Q: What surface does this nanobody cover on its target, a cupin type-2 domain-containing protein?

Target: MPDNLFTALPALDPQAAEQFDDLLRRPGLRIERIVSSGQASPPDFWYDQDEGEWVVVLSGSAGLRLEHEAEPRVLRPGDHLDIPPNCRHRVEWTEAGVTTVWLAVFYDA

Starting nanobody: QLQLVESGGGLVQAGGSMRLSCAASRNARFAEVGWHRQAPGKQRELVAKIVNKDIDYADSVKGRFTISRDNTKNTVYLQMNSLKVEDTAVYYCAAQPARLDPLYWGQGTQVTVSS

Structure prediction before any mutation:
Amino acid sequence: MPDNLFTALPALDPQAAEQFDDLLRRPGLRIERIVSSGQASPPDFWYDQDEGEWVVVLSGSAGLRLEHEAEPRVLRPGDHLDIPPNCRHRVEWTEAGVTTVWLAVFYDA
Amino acid sequence: QLQLVESGGGLVQAGGSMRLSCAASRNARFAEVGWHRQAPGKQRELVAKIVNKDIDYADSVKGRFTISRDNTKNTVYLQMNSLKVEDTAVYYCAAQPARLDPLYWGQGTQVTVSS
């Protein structure tokens, strides 16, 4: 039976670490559910990962900044983005007071 | 509740080796993971850290200690070689989640190096 991505969500707590759930792992590919509730990347932190990452926001909203872009991209439900390998990025915000659900697919280049 | 669980400490003779482990209680992403230590009567000091692909060591341990991580097990390791009496301390695992979350610390594990 397939699980539902909108169930078993943690209580809103922006002081807690985000929840990450492994959904699928295969050679060269992994899929995660990410649950945020107002967390954002620490000051001056940028992800710099060897994996590519395709991400979609399923509920809530977030601002995701690619280092080469002047402004964050605002991701609302249904919006998706491919972050190529080694593309520096950070989450500038996730919507305060709501649960944001992301689906992330990590792939080898 | 994310928790860091340390293991591997104990008593070792000078010149010996010891490996510390720190496992996260659930999946998490960390902007920074590392090891700190506090010797008796001293302030807690950074020993080694990993940020993305960058690794930094304190000068006093460079060449003797190696930090590594296994993301599939959410575990960070500290390999300590050529141990000296002055390495005696409580060693703490520390991690900062990639988002604006609280800094997380383990409970500490005692490493005692005897002459």

A: It covers strands and loops where the target's aromatic F20, F45 and Y47 lie among its acidic E18, E32, D48 and D50. All three binder CDR loops take part. Every structure and effect here comes from comparing computed interfaces, with nothing measured. Numbering runs sequentially along each chain, without an antibody scheme.

Q: The first step pairs N52->P with K53->Q in the binder's CDR2. Is that harmful or helpful to the complex?

A: Very harmful, the prediction says. Binder N52 hydrogen-bonds to the backbone of target W46 and D48, while binder K53 forms salt bridges with target D48 and D50. Proline cannot donate hydrogen bonds and glutamine has no charge, so either loss could matter. The variant cannot be placed reliably.

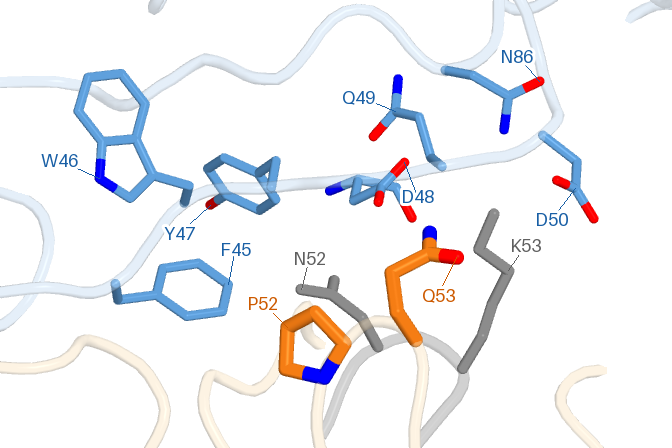
N52->P and K53->Q overlaid on the earlier pose near target W46, D48 and D50, with old side chains gray, new ones orange and target residues blue. Dashes in these pictures mark polar contacts in a single prediction; the description keeps to bonds found in a majority of the models.

Q: True or false: A98->P with D101->N, in CDR3, changes binding very little.

A: False; predicted binding deteriorates. Binder A98 rests against target Y47, and binder D101 grazes target Q15. Proline may distort the loop, but the new pose is uncertain and neither edit is isolated.

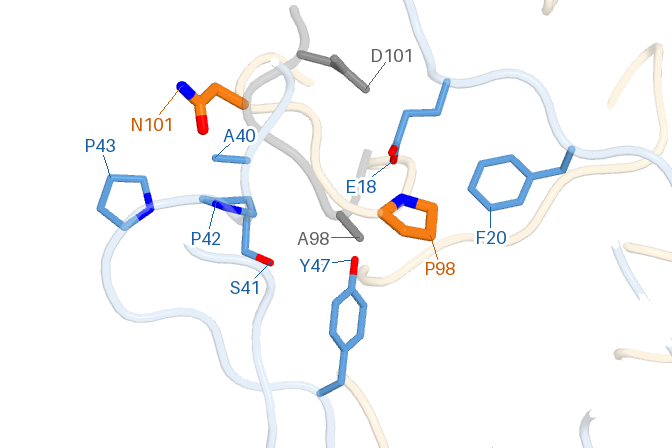
A98->P and D101->N near target P42, P43 and Y47.

Q: Is L100->Y, in CDR3, better, worse or the same for binding?

A: About the same in the model, so leucine stays. Its backbone hydrogen bond to target A40 gives way to tyrosine's contacts with target Q15, A16 and A17, including a hydrogen bond to the Q15 backbone. It looks like an even trade.

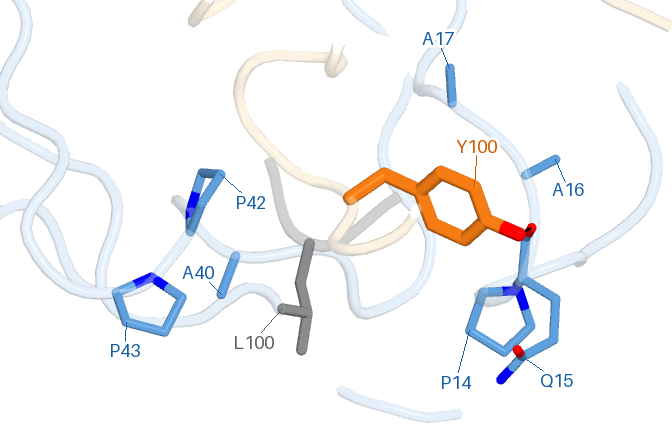
L100->Y near target Q15, A16, A17 and A40.

Q: Is binding worse or better with N27->K in CDR1?

A: Neither; it is predicted to be roughly unchanged, and the edit is dropped. Lysine keeps asparagine's contact with target F20 and adds salt bridges to target D22 and E32, while binder V51 meets target F45. Repulsion from the target's nearby R25 and R30 may cancel those gains.

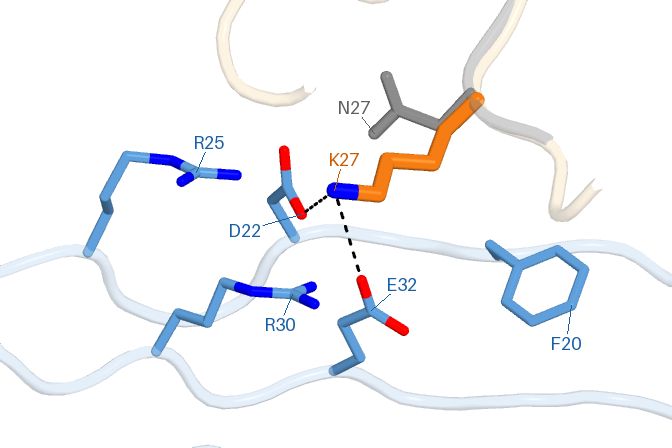
N27->K among target F20, D22, R25, R30 and E32.

Q: Does R29->Y, also in CDR1, harm or help the complex?

A: It harms the modelled complex greatly. Arginine lies against target F20 and F106 and pairs with target E32 and E53. Tyrosine yields no dependable pose, plausibly because its ring offers those acids no positive charge.

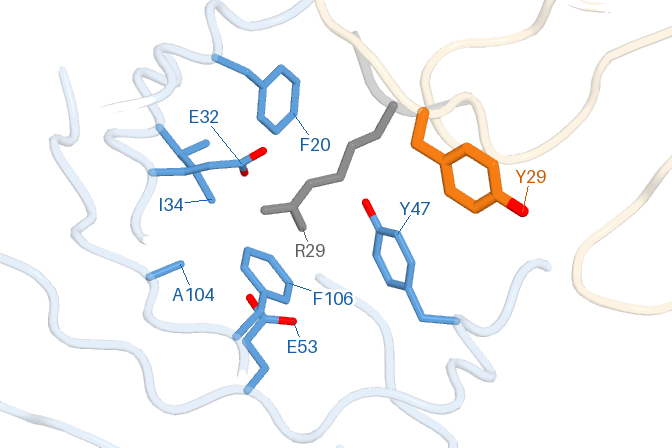
R29->Y overlaid on the earlier pose near target F20, E32, E53 and F106.

Q: True or false: A98->L in CDR3 makes little difference to binding.

A: False; predicted binding improves, and this becomes the best design so far. Alanine reaches only target Y47, whereas leucine spans target F20 and Y47, probably filling hydrophobic space between the rings. Binder R29 also shifts, leaving target E53 and F106 for a salt bridge with target D22, near the like-charged R30.

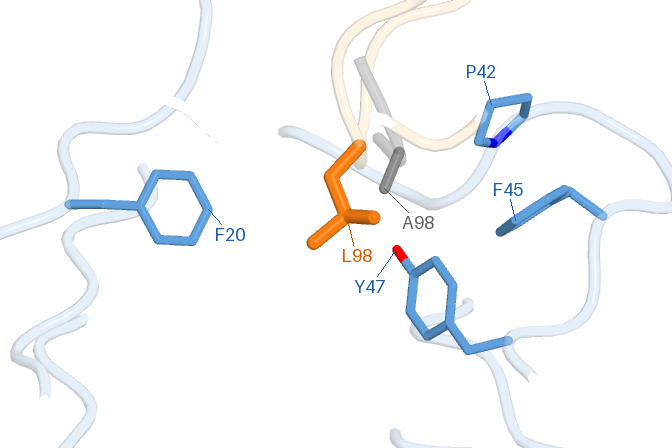
A98->L near target F20, F45 and Y47.

Q: With that leucine carried forward, is D101->F in CDR3 better, worse or the same?

A: Far worse, by prediction. The aspartate only brushes target P42 and P43, so its contacts don't explain the drop, and the variant has no trustworthy placement.

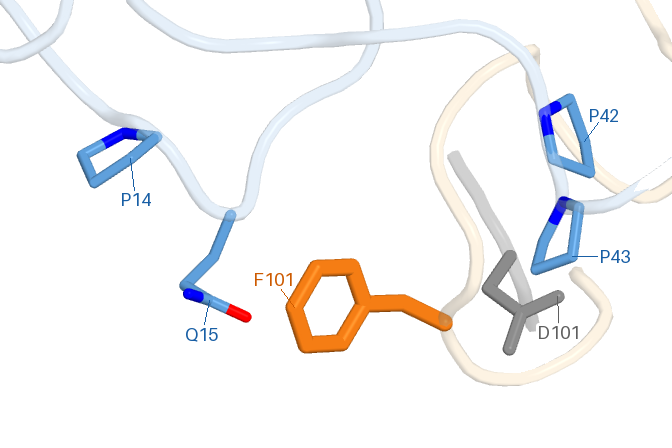
D101->F near target P14, Q15, P42 and P43.

Q: Is binding worse or better with the binder's E32->I and V33->M, in CDR1?

A: It is computed to be much worse. Neither position touches the target steadily, before or after. Binder N52 loses contact with target Y47, and binder framework residue T72 with target R25, which suggests an indirect effect.

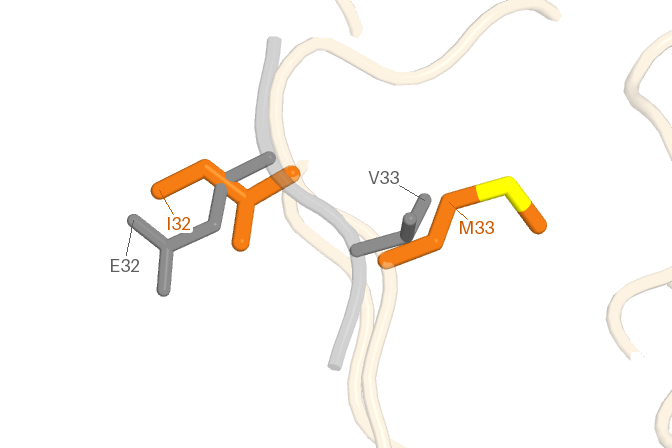
E32->I and V33->M on the binder, with no target residue near enough to draw.

Q: Is A31->K in CDR1, with N52->H in CDR2, harmful or helpful?

A: Severely harmful in the model, leaving no reliable pose. Binder A31 sits against target F45, where lysine may be too long and polar. Histidine may also miss asparagine's hydrogen bonds to the backbone of target W46 and D48. Either could be responsible.

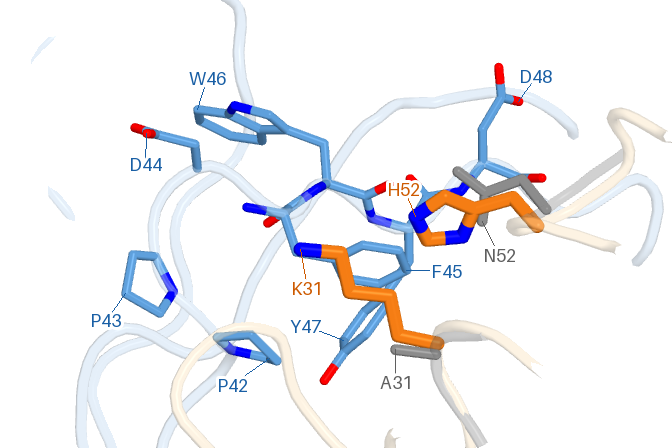
A31->K and N52->H overlaid on the earlier pose near target F45, W46 and D48.

Q: True or false: R29->Y together with P97->V, in CDR3, hardly changes binding.

A: False; expected binding falls sharply, and the pose is unresolved. The edits remove the arginine that pairs with target D22 and E32 and the proline that rests on target A17. R29->Y was damaging alone, so it may suffice here.

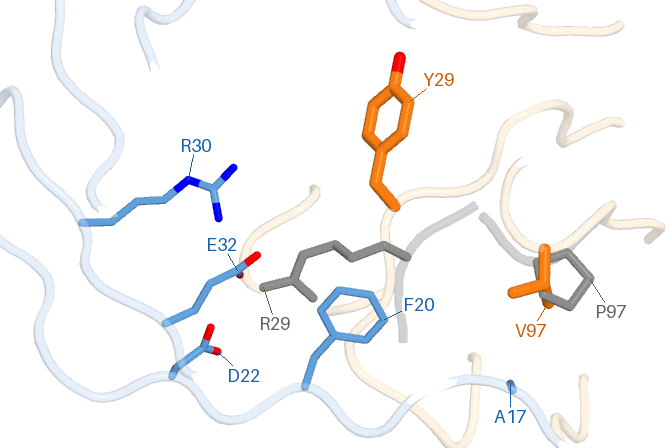
R29->Y and P97->V overlaid on the earlier pose near target A17, F20, D22 and E32.

Q: Is R99->F with Y104->F, both in CDR3, better, worse or the same?

A: Much worse, according to the prediction, with no clear placement. Binder R99 lies along target Q39, A40, S41 and V91, forms a salt bridge with target E18 and hydrogen-bonds to target Y47. Binder Y104 only skims the target, so losing arginine is the likelier cause, though unproven.

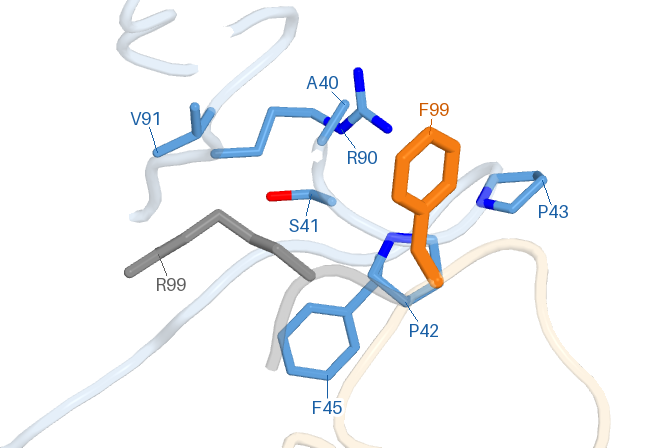
R99->F overlaid on the earlier pose near target A40, S41 and V91.

Q: Is binding worse or better with Q96->L in CDR3?

A: Predicted binding is far worse, and the pose becomes uncertain. Glutamine makes only a glancing contact with target P42, too little to explain the result.

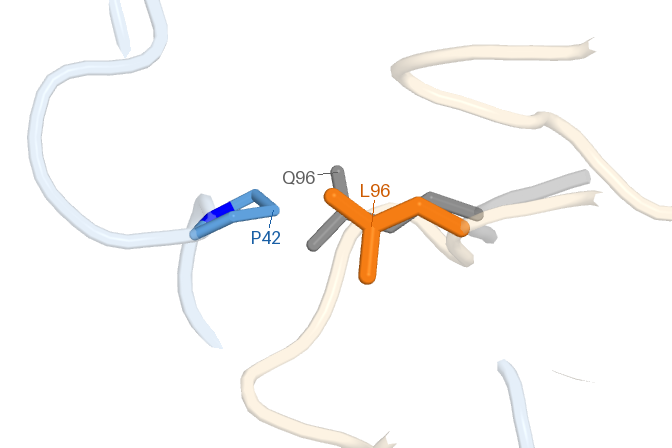
Q96->L beside target P42.

Q: Do A31->R and R99->K together harm or help?

A: They do great harm to the computed complex, which has no settled pose. Arginine may crowd target F45. Lysine keeps the charge facing target E18 but lacks arginine's flat, hydrogen-bonding head. Their effects cannot be separated.

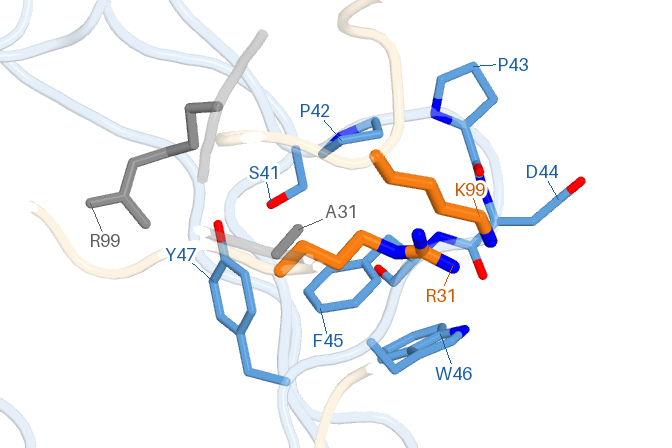
A31->R and R99->K overlaid on the earlier pose near target S41, F45 and Y47.

Q: True or false: V33->M alone changes binding very little.

A: False; modelled binding deteriorates greatly. Neither side chain holds a contact with the target, yet binder R29 loses its salt bridge to target D22 and settles against target Y47 and F106. Methionine may reshape CDR1 from within, and could account for the earlier result alongside E32->I.

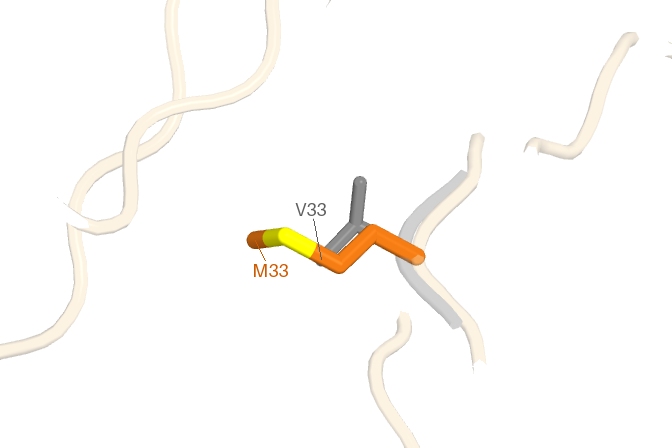
V33->M, with no target residue close enough to show.

Q: Is L98->S better, worse or the same as the best design so far?

A: Far worse in the prediction, without a reliable pose. Small, polar serine presumably cannot replace leucine's hydrophobic contact with target F20 and Y47.

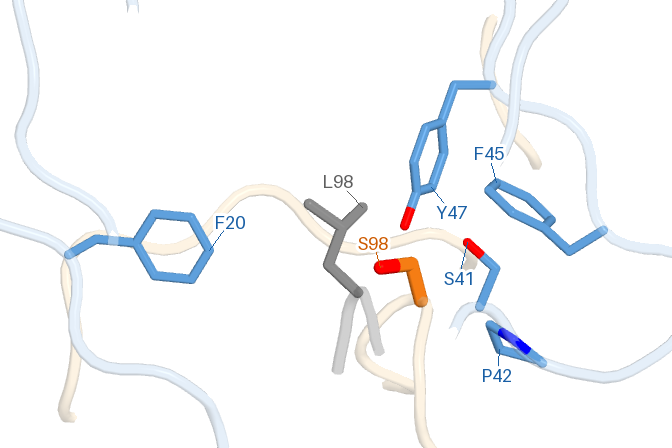
L98->S overlaid on the earlier pose near target F20 and Y47.

Q: And is binding worse or better with L98->Y?

A: Worse, as modelled, though less so than with serine. Tyrosine keeps target Y47 but loses target F20, while binder R99 gains a backbone hydrogen bond to that Y47. Leucine's branched shape seems to fit both rings better than a larger, flat side chain.

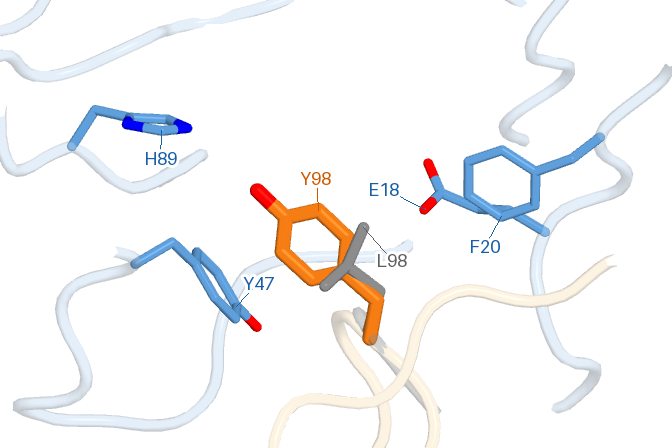
L98->Y near target E18, F20, Y47 and H89.

Q: Is K53->P with L100->F harmful or helpful?

A: It is predicted to be very harmful, and the placement is unclear. Proline removes the salt bridges to target D48 and D50, while phenylalanine replaces a leucine now lying along target Q15, A16 and A17. The lost charge is a plausible cause, but binder K53 has not been changed alone.

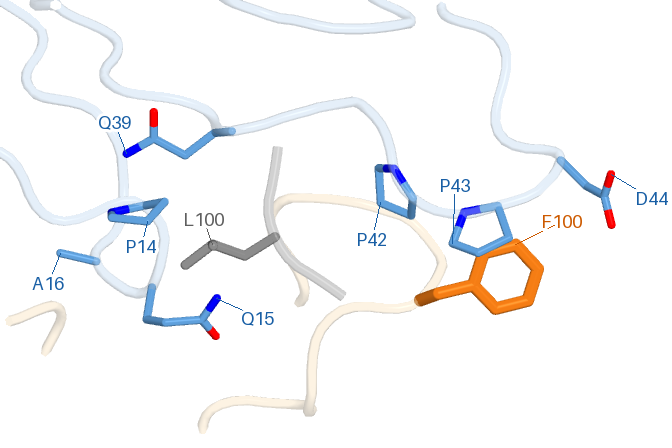
L100->F overlaid on the earlier pose near target Q15, A16 and P42.

Q: True or false: the binder's E32->I with P102->V, in CDR3, leaves binding much as it is.

A: False; computed binding improves, and both edits are kept. Isoleucine meets target F45, a suitably hydrophobic partner, where glutamate had no lasting contact. Binder position 102 has none before or after, but binder D101 gains target P42 and binder L100 loses target A17. The valine may be adjusting CDR3, so neither edit gets sole credit.

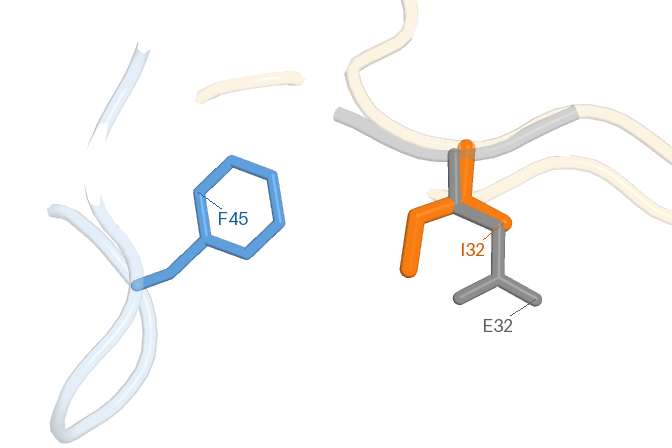
The binder's E32->I beside target F45.

Q: Is P97->A with D101->E better, worse or the same as this new best design so far?

A: Worse, by prediction. Alanine scarcely reaches target A17, on which proline rested, and glutamate contacts target P43 where aspartate contacted P42. Lost packing or a looser CDR3 could explain it, though either edit may contribute.

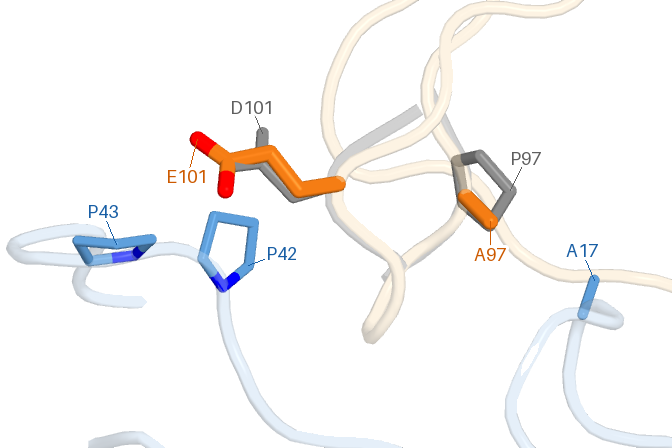
P97->A and D101->E near target A17, P42 and P43.

Q: Which design is best overall?

A: The one carrying A98->L, E32->I and P102->V. It is predicted to bind far better than the start, with moderate confidence in its interface.

Final nanobody: QLQLVESGGGLVQAGGSMRLSCAASRNARFAIVGWHRQAPGKQRELVAKIVNKDIDYADSVKGRFTISRDNTKNTVYLQMNSLKVEDTAVYYCAAQPLRLDVLYWGQGTQVTVSS

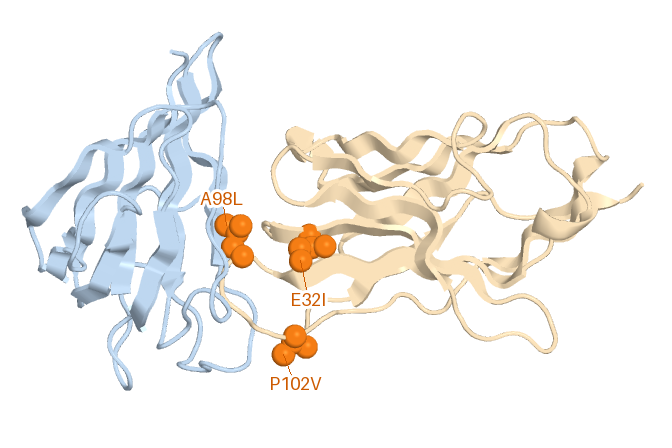
The whole final complex, with the target pale blue, the binder pale orange and side chains that differ from the start as orange spheres.

Q: What does this target want from a binder?

A: The predictions favor fitted aliphatic side chains against its aromatic rings. Binder L98 spans target F20 and Y47, and does better there than alanine, serine or tyrosine. The binder's small A31 joins its I32 and V51 around target F45, although the gain with I32 appears only alongside V102.

They also favor positive charges facing the target's acids: binder R29 at D22 and E32, binder K53 at D48 and D50, and binder R99 at E18. Binder R26, N27 and N52 add hydrogen bonds to the target's backbone, while binder P97 and L100 cover the target loop from Q15 to A17.

The models argue against tyrosine at binder position 29 and, less directly because the edits were paired, against replacing N52, K53 or R99 or putting long, charged residues at 31. Extra positive charge near target R25 and R30 brings no clear gain. Sparse contact does not make a position free to change, either: the binder edits V33->M, Q96->L and D101->F each weaken predicted binding greatly on their own.